# Editing a nanobody against a Paenibacillus STAS/SEC14 domain protein

The starting design is a 117-residue nanobody that sits across two helical stretches of its target, a STAS/SEC14 domain-containing protein from Paenibacillus. All structures and binding changes described here are computed, and none was measured in a laboratory.

Target sequence: MSTANVLDKQKRIIEIKWIGLPKPEEVDRLTERVLLLRSEFSSPTFKVLVDMRESLVFSKESQARLVEHQRQLRDSGMSHAAIITQKALTTMQLKRSAREAGNDTESHFENADEALGFLQSQA

Starting nanobody: QVQLVESGGGLVQPGGSLRLSCAASRSLSEFFLVGWYRQAPGKERESVASHFKFGGTIYADSVKGRFTISRDNAKNTVYLQMNSLKPEDTAVYYCTTMKLGGRGNSWGQGTQVTVSS

Computed backbone of the complex, before any changes:
Amino acid sequence: MSTANVLDKQKRIIEIKWIGLPKPEEVDRLTERVLLLRSEFSSPTFKVLVDMRESLVFSKESQARLVEHQRQLRDSGMSHAAIITQKALTTMQLKRSAREAGNDTESHFENADEALGFLQSQA
Amino acid sequence: QVQLVESGGGLVQPGGSLRLSCAASRSLSEFFLVGWYRQAPGKERESVASHFKFGGTIYADSVKGRFTISRDNAKNTVYLQMNSLKPEDTAVYYCTTMKLGGRGNSWGQGTQVTVSS
């Protein structure tokens, strides 16, 4: 089951782990979870670490929900996203969803420690 | 598309309570978010309370502990219980819904809440 949790409260980093083949409702449920976690930060912005290493290719329906997921996160103050993935198809799905949502905040990494270090170095 | 009708506003003394209701013309399960905003004269509309599709709630800091949002899916109705009302809560209160993939929120016509001694 995919998850979202606060990874670093001081740096305002939320970790999202996509696991398996998320159904459309699961994507929407994760969107709600992130917005709830984000609401506890007093700052107008937050950052997201997205772990895709255990994710399969999103279905067409789930990718449509991922576009809305990214739009809602952007509208709620997501300033930076660091994506951990080693799979070309998953990377392409995320980049497409980000473009459709109007997000230009993604950076992609194969190494989790580098992804986290990148986010921790941002304001 | 969706029609939202607010009720329950009125005049109340400081420290009093009111319960707002919002009847929706469609099932609440269709919406990712239902909620309440308010607008005082000369001010921008602000979020007061939100109830997400999967049960999460968010409140503005100024109302935490005093206001409670709830919903009755069988009646397609969203509620805002407002306790310990203060003069600064005086505003027109609007019910709102948001459907993912839509073009913004739907709004009711508003109900006036006035808190005055």

Numbering runs sequentially along each chain and follows no antibody scheme. The nanobody's F32, in CDR1, and F52, F54 and I58, in CDR2, lie along the target helix spanning E25 to S39. The backbone of its F54, G55 and G56 hydrogen-bonds to the target's E32. From CDR3, M98, L100 and G101 meet the second helix around target residues R65, E68 and Q72.

Each design below carries two edits and is compared with the incumbent, the best design up to that point.

## CDR1 and CDR2 around the target's E32

The first design is K53S/G56A, in CDR2. The nanobody's K53 only grazes the target's E32, while G56 hydrogen-bonds to it through the backbone. This variant should bind far less avidly than the incumbent, and the model cannot place it with confidence. Losing a positive charge near an acidic surface could hurt, as could adding a methyl group to a glycine turn.

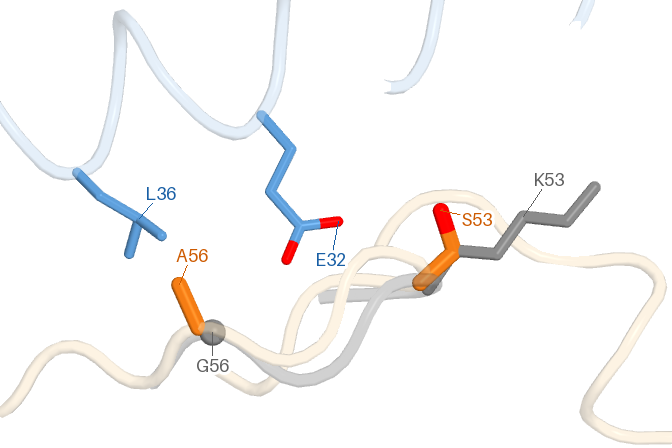
K53S/G56A laid onto the incumbent's pose near target E32 and L36, with old side chains in gray, new ones in orange and target residues in blue. Each close-up shows one of several predicted models, with close polar atoms joined by dashes; the text follows the consensus of the predictions, so the two can differ.

F32E/G56Q changes the same glycine and the CDR1 phenylalanine, which rests against the target's T31, E32 and L35. According to the prediction, it binds far worse than the incumbent. No reliable pose emerges. A glutamate would cover the target's L35 poorly and bring a negative charge toward its E32, though the glutamine may also disturb the turn.

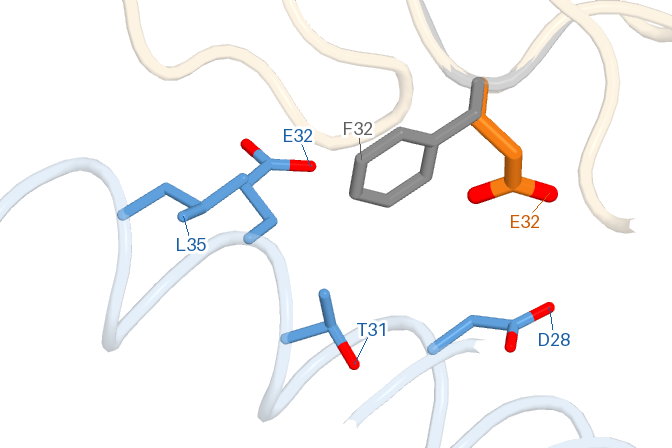
F32E overlaid on the incumbent's pose, with target D28, T31, E32 and L35.

F32Y/G55L adds a hydroxyl to that ring and replaces the other glycine whose backbone binds the target's E32. Relative to the incumbent, it makes the predicted interaction much weaker, and its placement is uncertain. The hydroxyl may lack a bonding partner, or leucine may resist a backbone shape that glycine adopts easily.

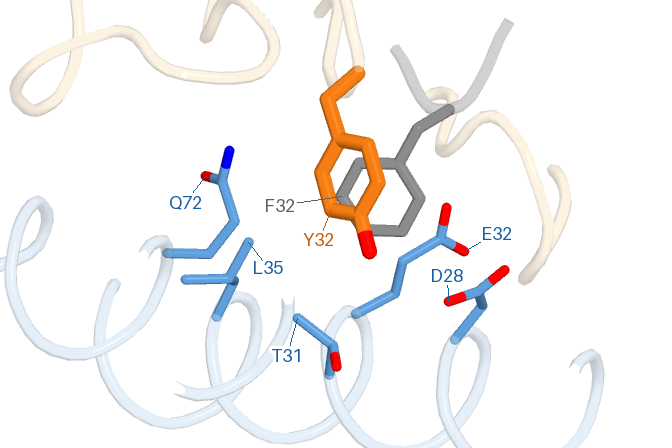
F32Y beside target D28, T31, E32, L35 and Q72.

F32W/T57D enlarges the ring lying on the target's T31, E32 and L35, and puts an acid where the nanobody's T57 brushes target L36. Versus the incumbent, it is expected to bind far worse. With no dependable pose, a poorly fitting indole and an unwelcome charge are both plausible causes.

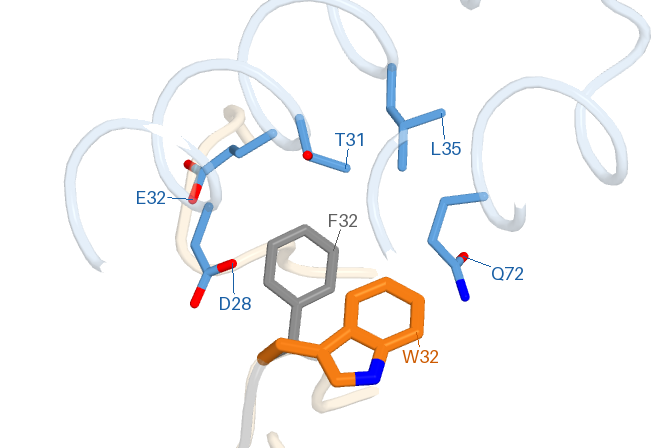
F32W superimposed on the incumbent's pose, among target D28, T31, E32, L35 and Q72.

## Contacts across both helices

F54W/L100K alters one contact on each helix. The nanobody's F54 lies against target E25, D28, R29 and E32, and its L100 against R65, E68 and Q72. Once these edits are introduced, the nanobody becomes a much weaker binder in the model, with no settled position. Tryptophan may be too bulky, and lysine could be repelled by the target's R65 even with E68 nearby.

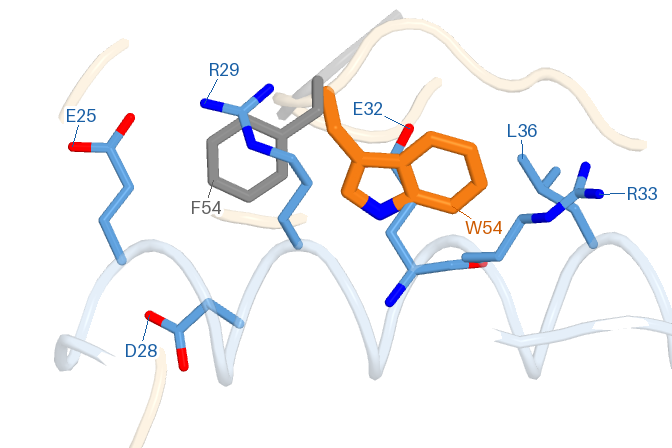
F54W laid onto the incumbent's pose, with target E25, D28, R29, E32, R33 and L36.

F32Y/I58G pairs the CDR1 tyrosine, over target T31, E32 and L35, with removal of the side chain that covers target L36 and S39. With both in place, the computed interaction weakens sharply, and the docking is unreliable. Stripping away a hydrophobic contact is a likely cost, but the tyrosine could contribute too.

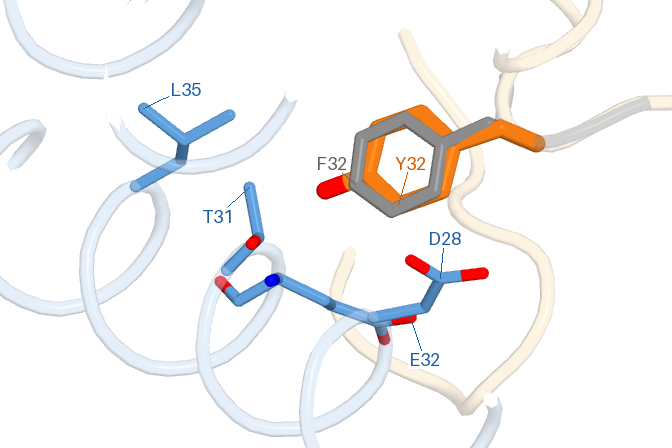
F32Y overlaid on the incumbent's pose near target D28, T31, E32 and L35.

F32Y/G101A combines that tyrosine with a methyl group in CDR3, where the G101 backbone hydrogen-bonds to the target's E68. This nanobody should bind far less avidly than the incumbent. Its pose is again doubtful. Three different partner edits have now accompanied F32Y with the same result, which casts suspicion on the hydroxyl without isolating it.

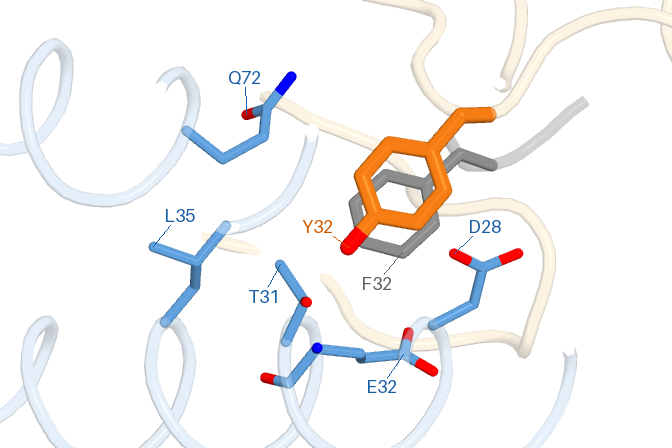
F32Y with target residues D28, T31, E32, L35 and Q72.

K53S/L100I removes the lysine at the edge of target E32 and reshapes the leucine that meets target R65, E68 and Q72. The prediction has it binding far worse than the incumbent, without a trustworthy pose. Isoleucine is just as hydrophobic as leucine but branches closer to the backbone, so shape may matter here. The lost lysine is an equally good suspect.

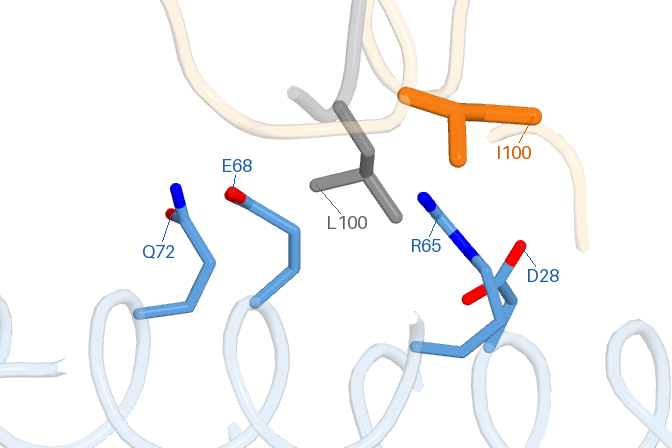
L100I superimposed on the incumbent's pose, with target D28, R65, E68 and Q72.

## The CDR2 rings and their neighbours

F52R/F54Y edits both CDR2 phenylalanines. F52 covers the target's E32, L35 and L36, and F54 sits beside it on E25, D28, R29 and E32. Relative to the incumbent, the pair makes the modelled interaction much weaker, and no clear arrangement is found. Arginine might pair with the target's glutamate, but it is probably a poor cover for two leucines.

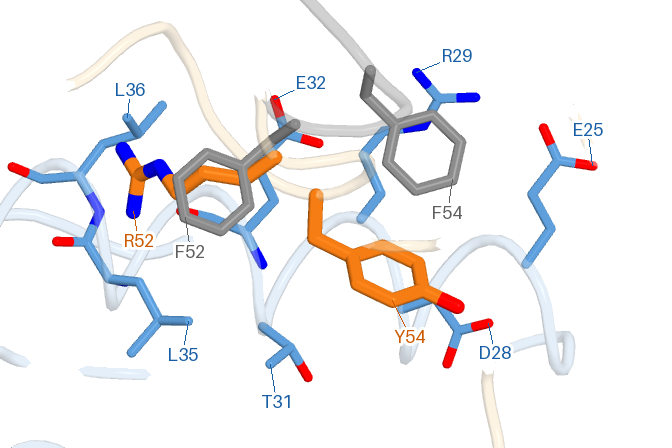
F52R/F54Y laid onto the incumbent's pose, along target E25, D28, R29, T31, E32, L35 and L36.

F54G/I58L deletes the ring from the target's E25 to E32 patch and swaps the isoleucine on target L36 and S39 for its isomer. Versus the incumbent, it is predicted to bind far worse. The model gives it no secure position. Losing the ring's broad contact seems the larger change, although the leucine is not tested separately.

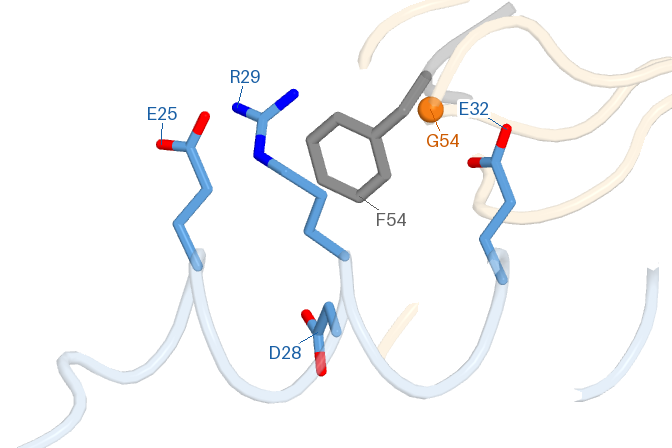
F54G overlaid on the incumbent's pose, facing target E25, D28, R29 and E32.

F54Y/G101A adds a hydroxyl to the ring on that same patch and a methyl group to the glycine bonded to target E68. Once they are introduced, the nanobody becomes a tighter binder by prediction, and this design takes over as incumbent. Y54 keeps the phenylalanine's contacts and backbone hydrogen bond. A101 gives up its bond and only skims target R65 and E68. The nanobody's L100 leaves target Q72 and forms a backbone hydrogen bond to R65, while its F32 now reaches Q72.

The gain may come from this resettling, though neither edit can claim it alone. Since both are tolerated here, F32Y and F52R become the likelier culprits in the earlier pairs that contained them.

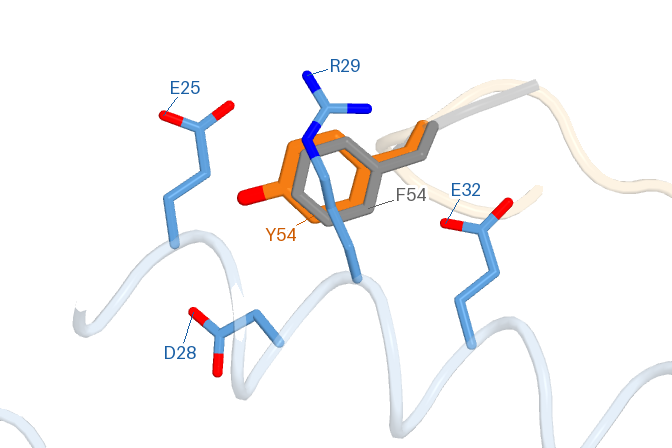
F54Y against target E25, D28, R29 and E32.

Y54F/T57Y restores phenylalanine on the target's E25 to E32 patch and places a large ring where threonine lightly touches target L36. With these edits, the predicted interaction strengthens, giving a new incumbent that carries T57Y and G101A. F54 makes the same contacts as the tyrosine did, and Y57 still only brushes target L36. The nanobody's L100 returns to target Q72 and loses its bond to R65, and its F32 withdraws from Q72. These contacts do not explain the gain, but they suggest that position 54 has no need of a hydroxyl.

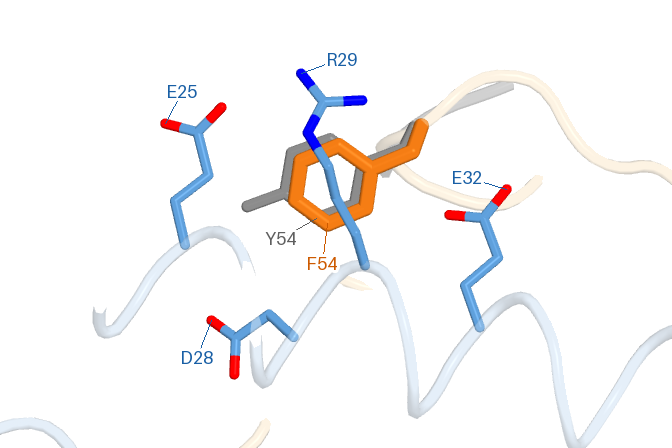
Y54F beside target E25, D28, R29 and E32.

## CDR3 and the margins of the interface

K53R/G102E changes two peripheral nanobody residues, which make only glancing contact with target E32 and E68, respectively. The variant should bind far less avidly than the incumbent. The pose shifts, R53 forms a salt bridge with the target's D28, and E102 has no lasting contact. The glutamate may be repelled by target E68, or the arginine may draw the nanobody out of position. A new salt bridge evidently does not guarantee a better interface.

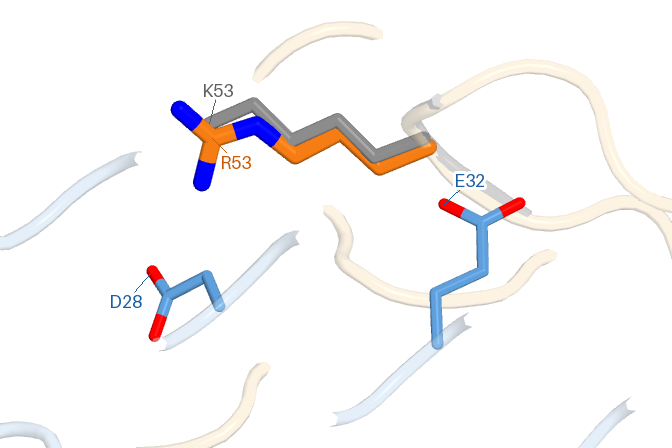
K53R near target D28 and E32.

L33I/A101G alters a CDR1 residue with no consistent target contact and returns the alanine, which just reaches target E68, to glycine. According to the prediction, it binds better than the incumbent and so replaces it, carrying L33I and T57Y forward. I33 also stays clear of the target. The G101 backbone now hydrogen-bonds to target Q72, whereas it began on E68. The nanobody's L100 trades Q72 for T31 and lies against target D28, T31 and E68, bridging the helices. Glycine's flexibility may permit this seating, and I33 could help by supporting the loops from within.

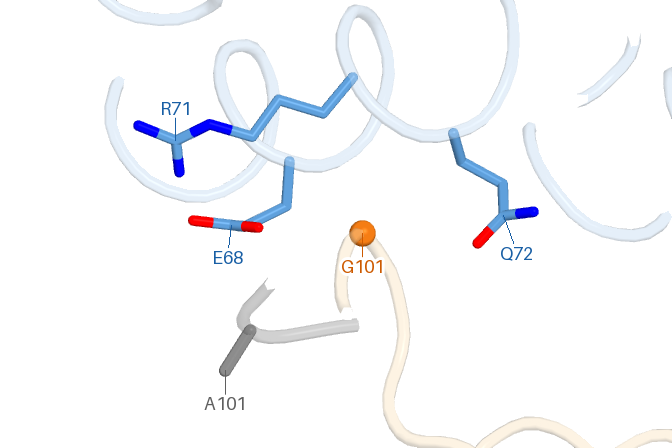
A101G with target E68, R71 and Q72, the previous binder laid onto the new pose.

L100H/G101H replaces that bridging leucine and the glycine bonded to target Q72. Relative to the incumbent, it makes the computed interaction much weaker. H100 retains only a faint contact with target E68, and H101 holds no stable contact. Two bulky, polar rings apparently cannot sit where leucine and glycine do.

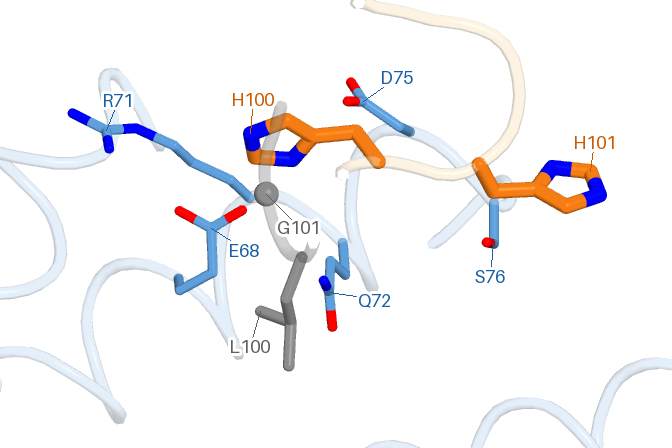
L100H/G101H near target E68, R71, Q72, D75 and S76, with the previous binder laid onto the new pose.

F32G/L100G removes the ring on target T31, E32 and L35 along with the leucine on target D28, T31 and E68. Versus the incumbent, it is expected to bind far worse, and it cannot be docked with any certainty. Both side chains meet the target's T31, so their loss probably hollows out the middle of the interface.

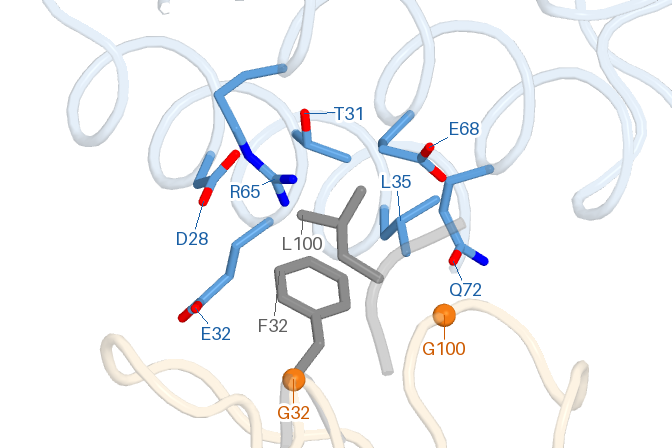
F32G/L100G overlaid on the incumbent's pose, with target D28, T31, E32, L35, R65, E68 and Q72.

G56K/R103K puts lysine at a CDR2 glycine bonded to target E32 and at a CDR3 arginine with no regular target contact. Once the lysines are introduced, the nanobody becomes a much weaker predicted binder with an unresolved pose. Alanine, glutamine and lysine at position 56 have all appeared in poorly scoring pairs, suggesting that this turn has little tolerance for a side chain.

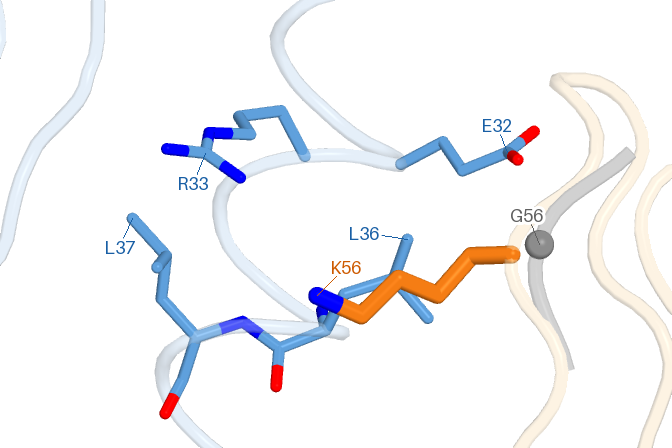
G56K laid onto the incumbent's pose near target E32, R33, L36 and L37.

Y57G/G101D removes the tyrosine at the edge of target L36 and gives an acidic side chain to the glycine bonded to target Q72. With this pair, the modelled interaction weakens greatly, and no convincing pose remains. The aspartate may be repelled by the target's E68, and a third consecutive glycine may make CDR2 too floppy.

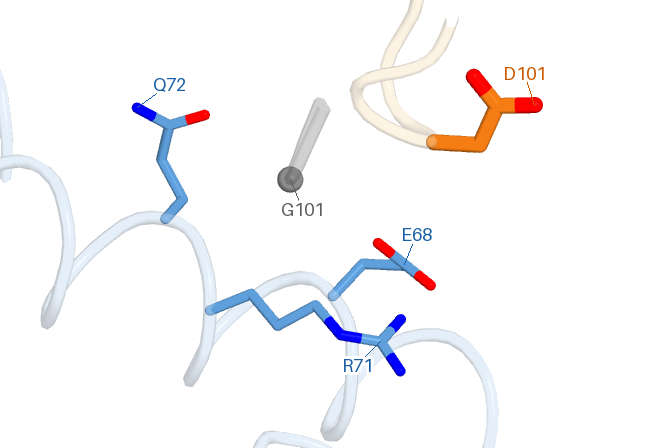
G101D superimposed on the incumbent's pose, with target E68, R71 and Q72.

## What this target wants from a binder

The best design overall is the starting nanobody with L33I/T57Y. It is predicted to bind far better than the start, with a confidently modelled interface.

Final nanobody: QVQLVESGGGLVQPGGSLRLSCAASRSLSEFFIVGWYRQAPGKERESVASHFKFGGYIYADSVKGRFTISRDNAKNTVYLQMNSLKPEDTAVYYCTTMKLGGRGNSWGQGTQVTVSS

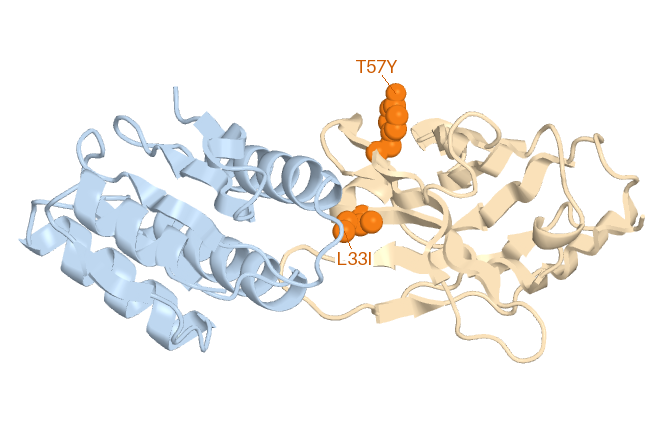
The whole final complex, with the target in pale blue, the nanobody in pale orange and the side chains changed by L33I/T57Y as orange spheres.

Neither retained edit makes a substantial contact, so any benefit from them is probably indirect. Because edits always come in pairs, the preferences at individual positions are inferences.

On the first helix, the predictions favor phenylalanines at nanobody positions 32 and 52, over the target's L35 and its neighbours, and isoleucine at 58, on target L36 and S39. Position 54 suits phenylalanine or tyrosine, lying against the target's charged E25 to E32 patch. Glycines at 55 and 56 keep the backbone hydrogen-bonded to the target's E32.

In CDR3, the predictions favor leucine at 100, spanning the two helices, and a small residue at 101. Alanine is tolerated there, while the best design uses glycine to bond with target Q72.

They disfavor designs that replace the nanobody's F32 or L100, even conservatively, add side chains to its glycine turn, or put acids near the target's E32 and E68. Although this target surface is rich in charge, the modelled binding rests mainly on well-fitted hydrophobic side chains and backbone hydrogen bonds.